Designing a minibinder against Deinococcus peptidase C39

Let's begin with a phenylalanine. It sits on a helix near the start of our target, peptidase C39 from Deinococcus, and side chains from two helices and a strand of the binder gather around its ring.

Here is the target, possibly one domain of the full protein: MTAQAIVDFAPKVGMEARLYAGGSLDTVRTVIRLGLPLIARQSHIPRAGTVIPHWRVVVGYDDVRQQVYLMDPLLGDVQMSYSDFTRVWADHREQFALLYPPSWRVRAQQATG

And here is our starting minibinder, 77 residues long: QERYFVSEQQRRIIFAFLQAIEAMANNKSADEIEAALRALAAELRAGGYSITLERIDDDDDPDRVRFRFTRPLPRRR

Predicted structure:
Amino acid sequence: MTAQAIVDFAPKVGMEARLYAGGSLDTVRTVIRLGLPLIARQSHIPRAGTVIPHWRVVVGYDDVRQQVYLMDPLLGDVQMSYSDFTRVWADHREQFALLYPPSWRVRAQQATG
Amino acid sequence: QERYFVSEQQRRIIFAFLQAIEAMANNKSADEIEAALRALAAELRAGGYSITLERIDDDDDPDRVRFRFTRPLPRRR
């Protein structure tokens, strides 16, 4: 699945998608607090020596436990420490996508701005 | 807030959206792709969007099937 596929498909279902780079845990906190999932680009490593570019959806965070909660379309629910999440996200320049209806466009822009 | 989660409806919409893209990208049959797109349409409708899926068969090539979502219209208040 490519980033362009997300961007191209969204308007076909009446939604908007935008791509970003350079996200941080603060980006995650801001976006999730608005009620938007954050679609993070990461690596999936099914076996040694194999790295597959992958998209996982951040659906929550917990600052007390230092955990990010993700939904992986292949693996199901995934929980990662902040340090693990940050490390595997940095491999992809902290790229992420936001998917939202047009009525949320301003809110989405403010969360990333 | 020290912890926060998005709504279950948002989770279901995003999951169905990504599953539809995967179905289209991974050489699934037309019926399998239609099922994924209908699941997405159902989650979007549950989220308050007005959306309809149309399957468009090719009269000259029955293996060539296209899908169109009829645009969600802004609701008047």

Every structure and outcome here is computed, with each verdict coming from a predicted interface and none from an experiment.

That ring is target Phe9. Nearby, the binder's first helix covers a nonpolar patch that includes target Pro37, Val57 and Leu99, while its opening residues form backbone hydrogen bonds with target Val59, Tyr61 and Asp63. Each step mutates the best design so far, which we'll call the reference, and only improvements carry forward.

Step 1. We try Q1R, E2D, A20M and M24R. Binder Gln1 grazes the target, Glu2 bonds to target Asp63 and touches Val64, and Ala20 and Met24 lean on target Phe9. The prediction: a worse binder. Binder Asp2 and Met20 preserve the old contacts, but Arg24 hardly reaches the ring and Ile21 loses target Ile6, so disturbed helix packing may be responsible.

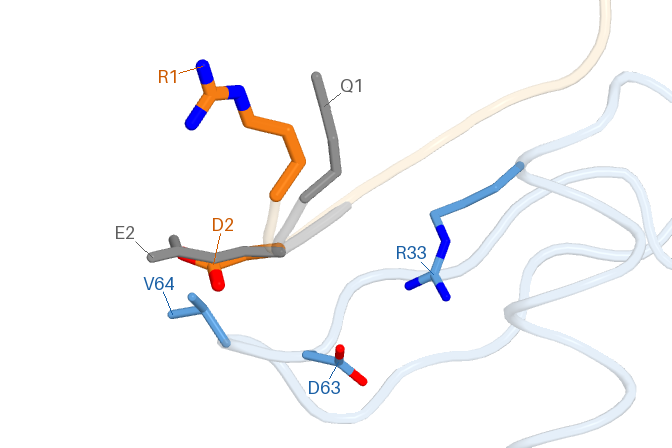
E2D and Q1R near target Arg33, Asp63 and Val64, with old side chains gray, new ones orange and target residues blue. Here and below, any dashes link polar atoms that lie close in one sampled model; only those that persist from model to model count as bonds in the text.

Step 2. E2P replaces that same glutamate, and L44M changes a second-helix leucine touching target Val13. The modelled interface is plausibly more stable, and this becomes the reference. Binder Pro2 keeps the backbone bond, Gln1 gains one to target Tyr61, and Met44 adds target Met15. Proline may stiffen the terminus and methionine may fill space, but we can't separate their contributions.

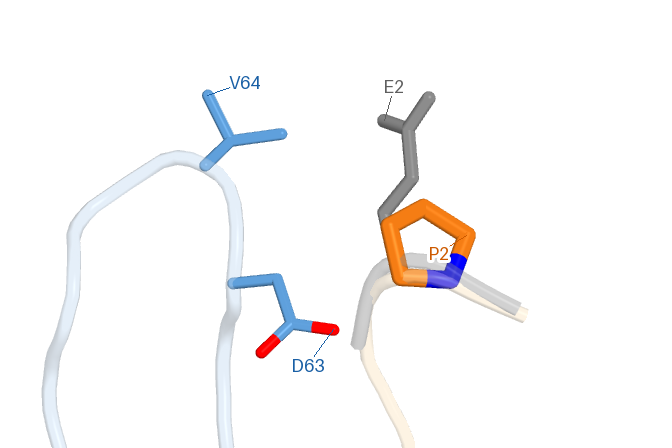
E2P beside target Asp63 and Val64.

Step 3. Now take Y4L, E22Y, L37Y and Y49F. Binder Tyr4 lies against target Ile32, Arg33 and Tyr61; the others touch target Met1, Phe9 and Met15, respectively. This variant is predicted to bind no differently, so the reference stays. Binder Leu4 keeps the strand contacts, and gains at target Pro73 and Pro101 perhaps offset packing lost elsewhere.

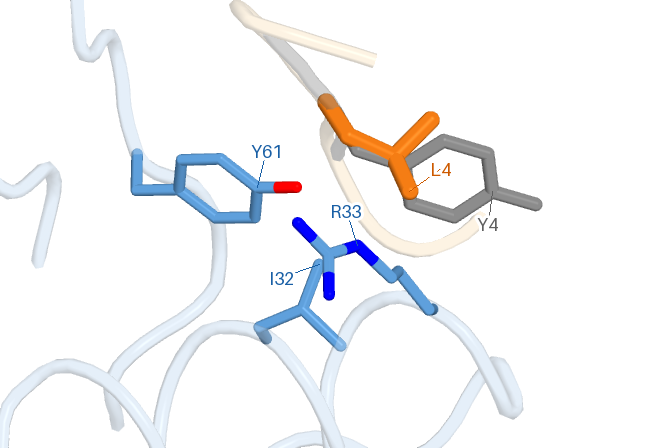
Y4L against target Ile32, Arg33 and Tyr61.

Step 4. V6Y and L18Y introduce two rings. Binder Val6 nestles among target Ile32, Gly35, Leu36, Pro37 and Val59, while Leu18, on the first helix, meets target Met1 and Ile6. We expect the interface to become much weaker. No reliable pose emerges, so crowding at either position is only a guess.

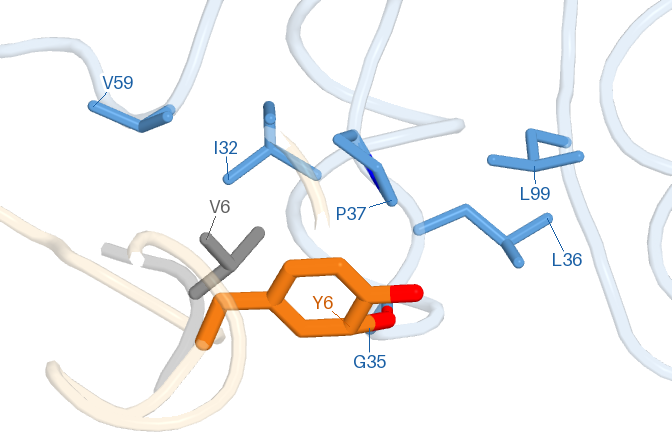
V6Y among target Ile32, Leu36, Pro37 and Val59.

Step 5. R11Q and F15L alter the first helix, where binder Arg11 touches target Val59 and forms a salt bridge with Asp77, and binder Phe15 covers target Met71 and Pro73. Think of the pair as neutral for predicted binding. Binder Gln11 rests on target Val59 and Met71, and the leucine keeps the ring's partners, suggesting that neither bridge nor ring is essential.

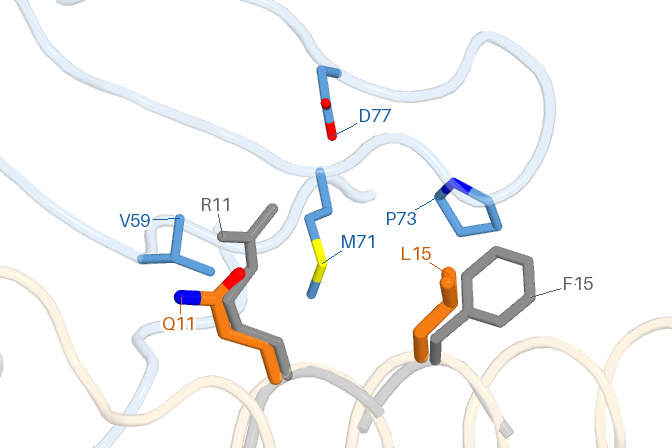
R11Q and F15L with target Val59, Met71, Pro73 and Asp77.

Step 6. Y4F removes the hydroxyl from the binder ring beside target Ile32, Arg33 and Tyr61, and R76F changes a tail residue with no lasting contact. The computed result: no real change in binding. Binder Phe4 keeps the same packing and backbone bond, so the hydroxyl looks dispensable.

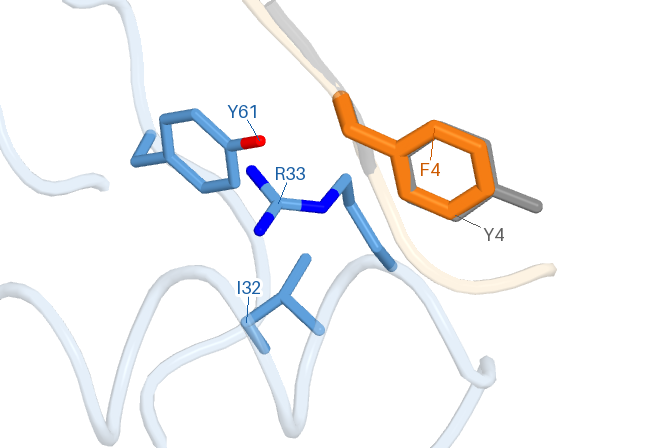
Y4F beside target Ile32, Arg33 and Tyr61.

Step 7. Consider S7R, I14T, F15L and L37Y. Binder Ser7 has no regular partner, Ile14 touches target Pro37, Val57 and Leu99, Phe15 covers target Met71 and Pro73, and Leu37 meets target Phe9. The predicted interface is plausibly more stable, and all four mutations join the reference. Binder Thr14 trades target Leu99 for Ile39, binder Leu18 also reaches Ile39, and binder Gln19 hydrogen-bonds to the backbone of target Pro73, although the bridge to Asp77 goes. Smaller side chains may let the helix settle, but no single mutation can claim the gain.

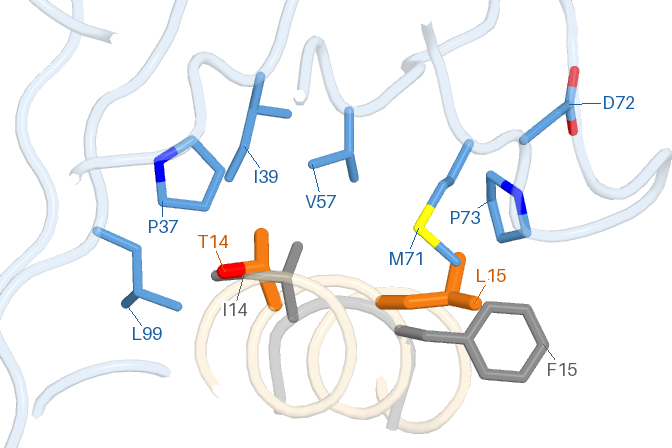
I14T and F15L with target Pro37, Ile39, Val57, Met71 and Pro73.

Step 8. Next come R3K, V6I, L18F and F69W. Binder Arg3 pairs with target Asp62, Val6 occupies its pocket, Leu18 touches target Met1, Ile6, Ile39 and Pro73, and Phe69, on the third strand, meets target Phe9 and Val13. The variant is computed to bind worse. Binder positions 3 and 6 keep their partners and Phe18 adds target Trp55, but Trp69 swaps target Phe9 for Lys12, and Thr14 loses target Pro37 and Ile39. Added bulk may displace the helix.

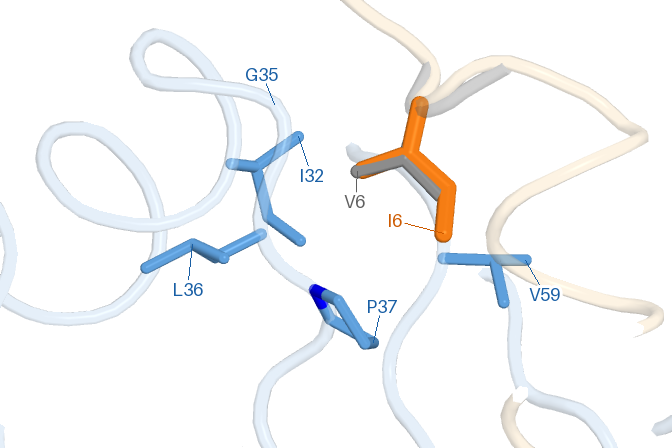
V6I among target Ile32, Leu36, Pro37 and Val59.

Step 9. We pair R11Q with I21F. Binder Arg11 now rests on target Val59 and Met71, and binder Ile21 on target Met1, Ala5, Ile6 and Phe9. The interface is expected to weaken. Binder Phe21 loses target Met1, and Leu18 leaves target Met1 and Ile6 for Trp55. Since R11Q is tolerated in step 5, the new ring is the likelier cause.

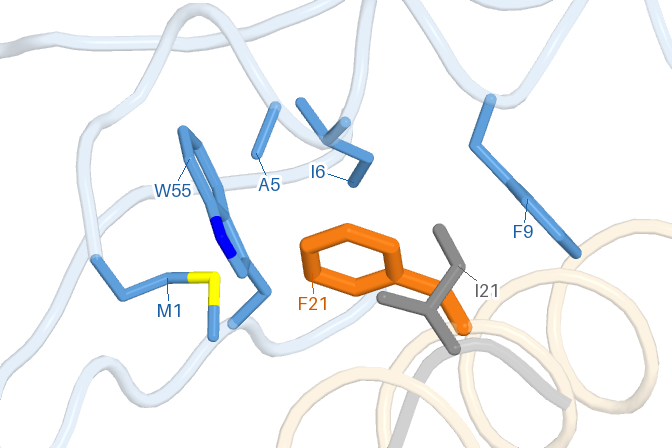
I21F near target Met1, Ala5, Ile6 and Phe9.

Step 10. Here we have F5I, V6L, L18F and E22M. Binder Phe5 lies over target Gly60 and Tyr69, Glu22 touches target Met1, and binder Val6 and Leu18 sit as before. Think of this set as a predicted downgrade to binding. Binder Leu6 keeps the pocket contacts, but Ile5 loses target Gly60, Phe18 exchanges target Ile6 and Ile39 for Trp55, and Met22 moves to target Pro73. Binder Gln19 loses its hydrogen bond, perhaps another sign of a shifted helix.

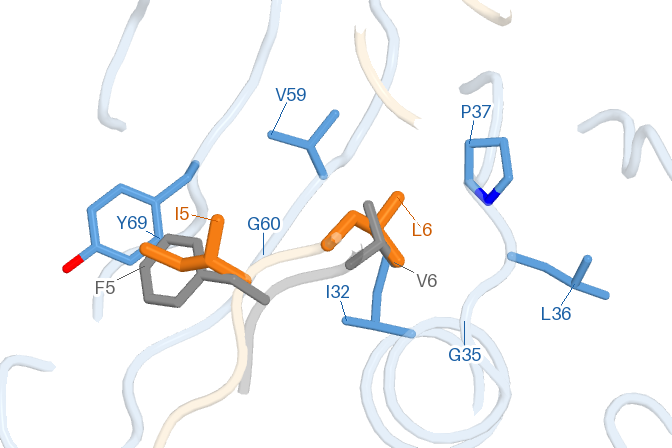
V6L and F5I with target Ile32, Pro37, Val59, Gly60 and Tyr69.

Step 11. Q10M replaces a glutamine touching target Pro37, and M24E a methionine that has been off target Phe9 since step 7. The prediction: essentially unchanged binding. Binder Met10 still touches that proline and Glu24 finds no stable partner, which probably explains the indifference.

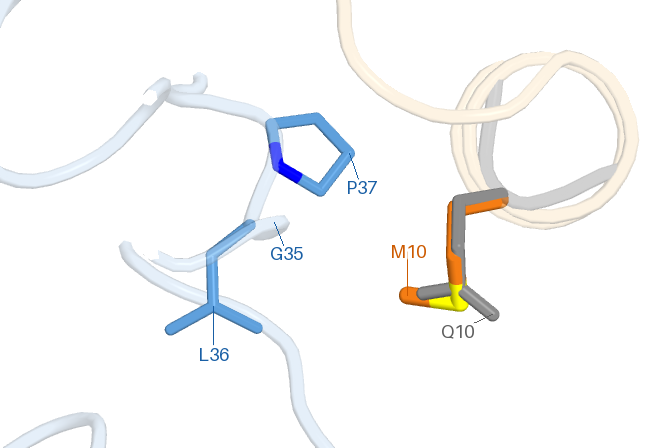
Q10M beside target Gly35, Leu36 and Pro37.

Step 12. Now try R11K and F17S. Binder Arg11 meets target Val59 and Met71, while Phe17, midway along the first helix, sits among target Ile6, Phe9, Ala10, Val13 and Leu99. The modelled interface is plausibly far less stable, with no trustworthy pose to inspect. Lysine is a conservative replacement, so I suspect the serine, which would leave a nonpolar hollow empty.

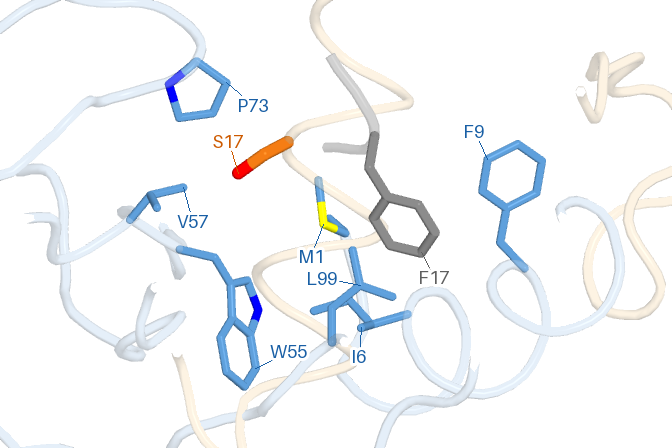
F17S laid onto the reference pose, near target Ile6, Phe9 and Leu99.

Step 13. V6L and F17L change both pocket residues, alongside M44Q and R71E. Binder Met44 touches target Val13 and Met15, and Arg71 just brushes target Val13 and Gly14. This variant is predicted to bind much worse, and its placement is uncertain. Each leucine also appears in a less damaged variant, so several penalties may be adding up.

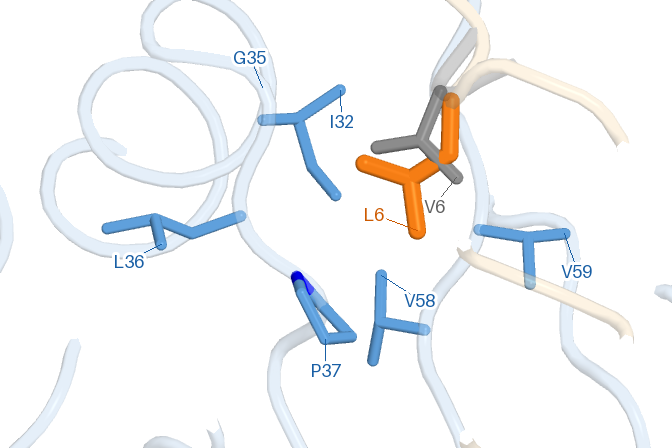
V6L with target Ile32, Pro37, Val58 and Val59.

Step 14. Take Y4W, L18W, E22I and R71L. Binder Tyr4 lies along target Tyr61, Leu18 and Glu22 share target Met1, and Arg71 skims target Val13. The interface is expected to become far weaker. Without a dependable pose, contacts can't tell us why, though tryptophan at binder position 18 fits the pattern of other rings there.

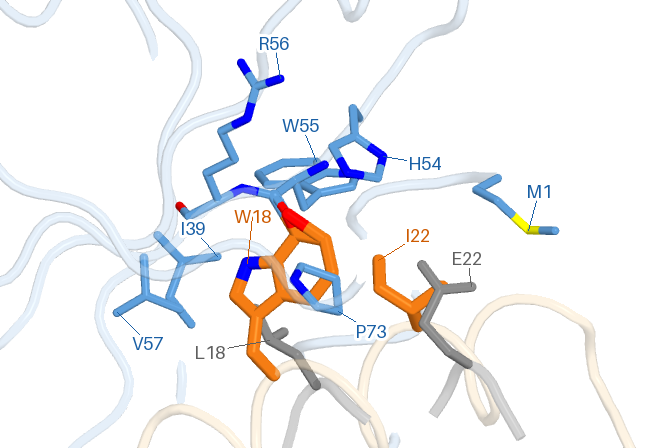
L18W and E22I near target Met1, Ile39, Trp55 and Pro73.

Step 15. We combine R11L, F17L, Y37H and Y49I. Binder Arg11 touches target Val59 and Met71, Phe17 fills its hollow, Tyr37 meets target Phe9, and Tyr49, in a loop, covers target Met15 and Pro101. Count this as a downgrade to computed binding. Binder Leu11 adds target Val57 and His37 keeps its partner, but Leu17 retains only target Phe9 and Leu99, and Ile49 disengages. Lost nonpolar packing is the likely cost.

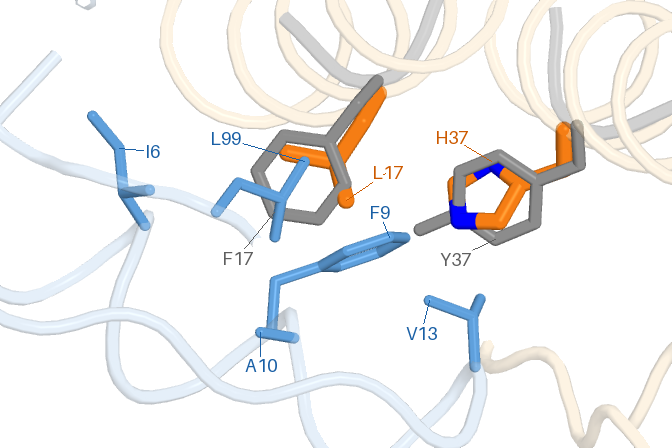
F17L and Y37H with target Ile6, Phe9, Val13 and Leu99.

Step 16. R3M replaces the arginine paired with target Asp62, and F17Y adds a hydroxyl to the ring beside target Ile6 and Ala10. The prediction: about the same binding. Binder Met3 keeps its packing without the salt bridge, while Tyr17 fills the hollow and hydrogen-bonds to the backbones of target Ile6 and Ala10. Both mutations may be neutral, or they may cancel.

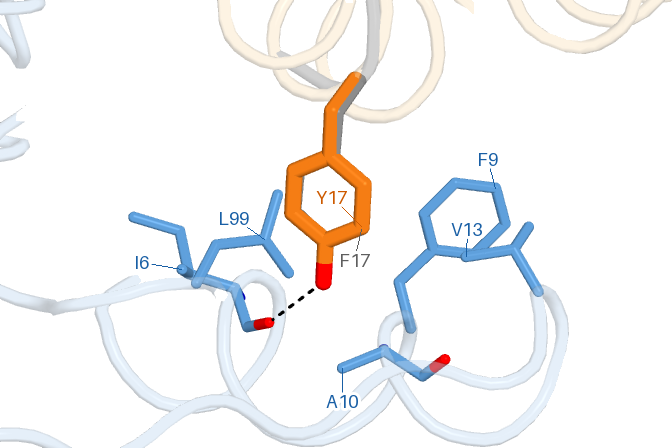
F17Y among target Ile6, Phe9, Ala10, Val13 and Leu99.

Step 17. With E22Q and F69L, we change the glutamate on target Met1 and the ring on target Phe9 and Val13. The computed interface is plausibly less stable. Binder Gln22 adds target Pro73, but Leu69 holds only target Val13, so losing the contact between rings seems the better explanation.

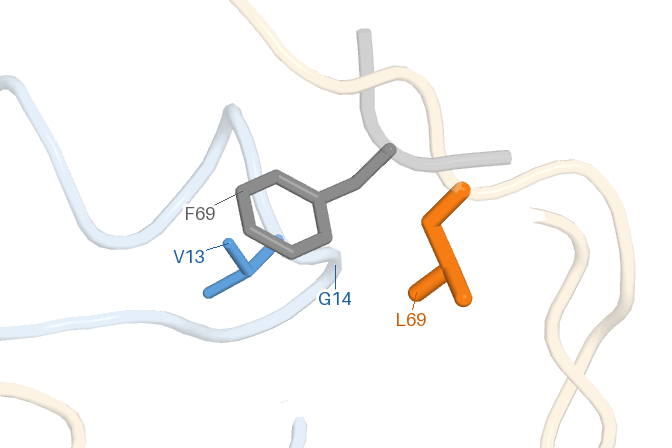
F69L near target Val13 and Gly14, with the old binder laid onto the new pose.

Step 18. F5R changes the strand residue over target Gly60 and Tyr69, and Q10M the glutamine on target Pro37. The variant is predicted to bind no differently, and the reference stands. Both replacements keep those contacts, with arginine's long carbon stem presumably substituting for the ring.

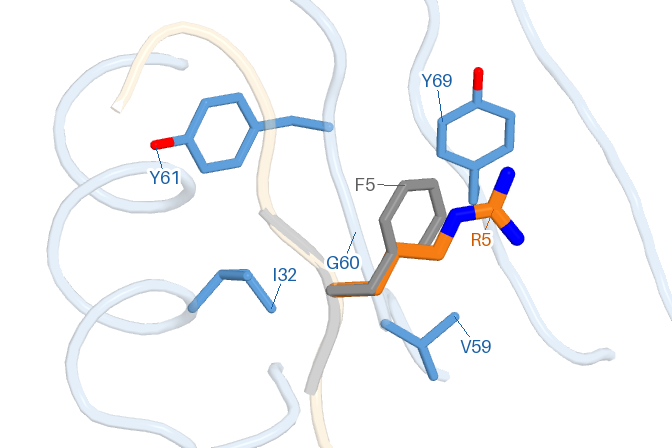
F5R beside target Gly60, Tyr61 and Tyr69.

Our best design is therefore the one from step 7, carrying E2P, S7R, I14T, F15L, L37Y and L44M. It has a confidently modelled interface and is predicted to bind better than the start.

Here is its sequence: QPRYFVREQQRRITLAFLQAIEAMANNKSADEIEAAYRALAAEMRAGGYSITLERIDDDDDPDRVRFRFTRPLPRRR

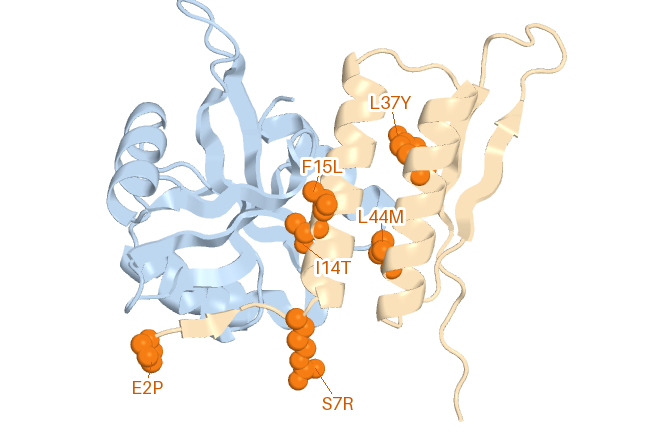
The whole final complex, with the target pale blue, the binder pale orange and side chains that differ from the start as orange spheres.

So what does this target want? The predictions favor an opening segment that bonds to the backbones of target Val59, Tyr61 and Asp63, with valine at binder position 6. Binder position 4 accepts tyrosine, phenylalanine or leucine, and position 5 phenylalanine or arginine. Along the binder's first helix, they favor phenylalanine or tyrosine at 17, surrounded by the more compact Thr14, Leu15, Leu18 and Ile21. Binder Met44, Tyr49 and Phe69 complete the cover over target Phe9, Val13 and Met15, and salt bridges seem to matter less than this packing.

The predictions argue against shrinking binder Phe17, enlarging Val6, putting rings at 18 or 21, and replacing Phe69 with either leucine or tryptophan. Because every mutation here arrives in company, take each of these preferences as an inference from the overall pattern.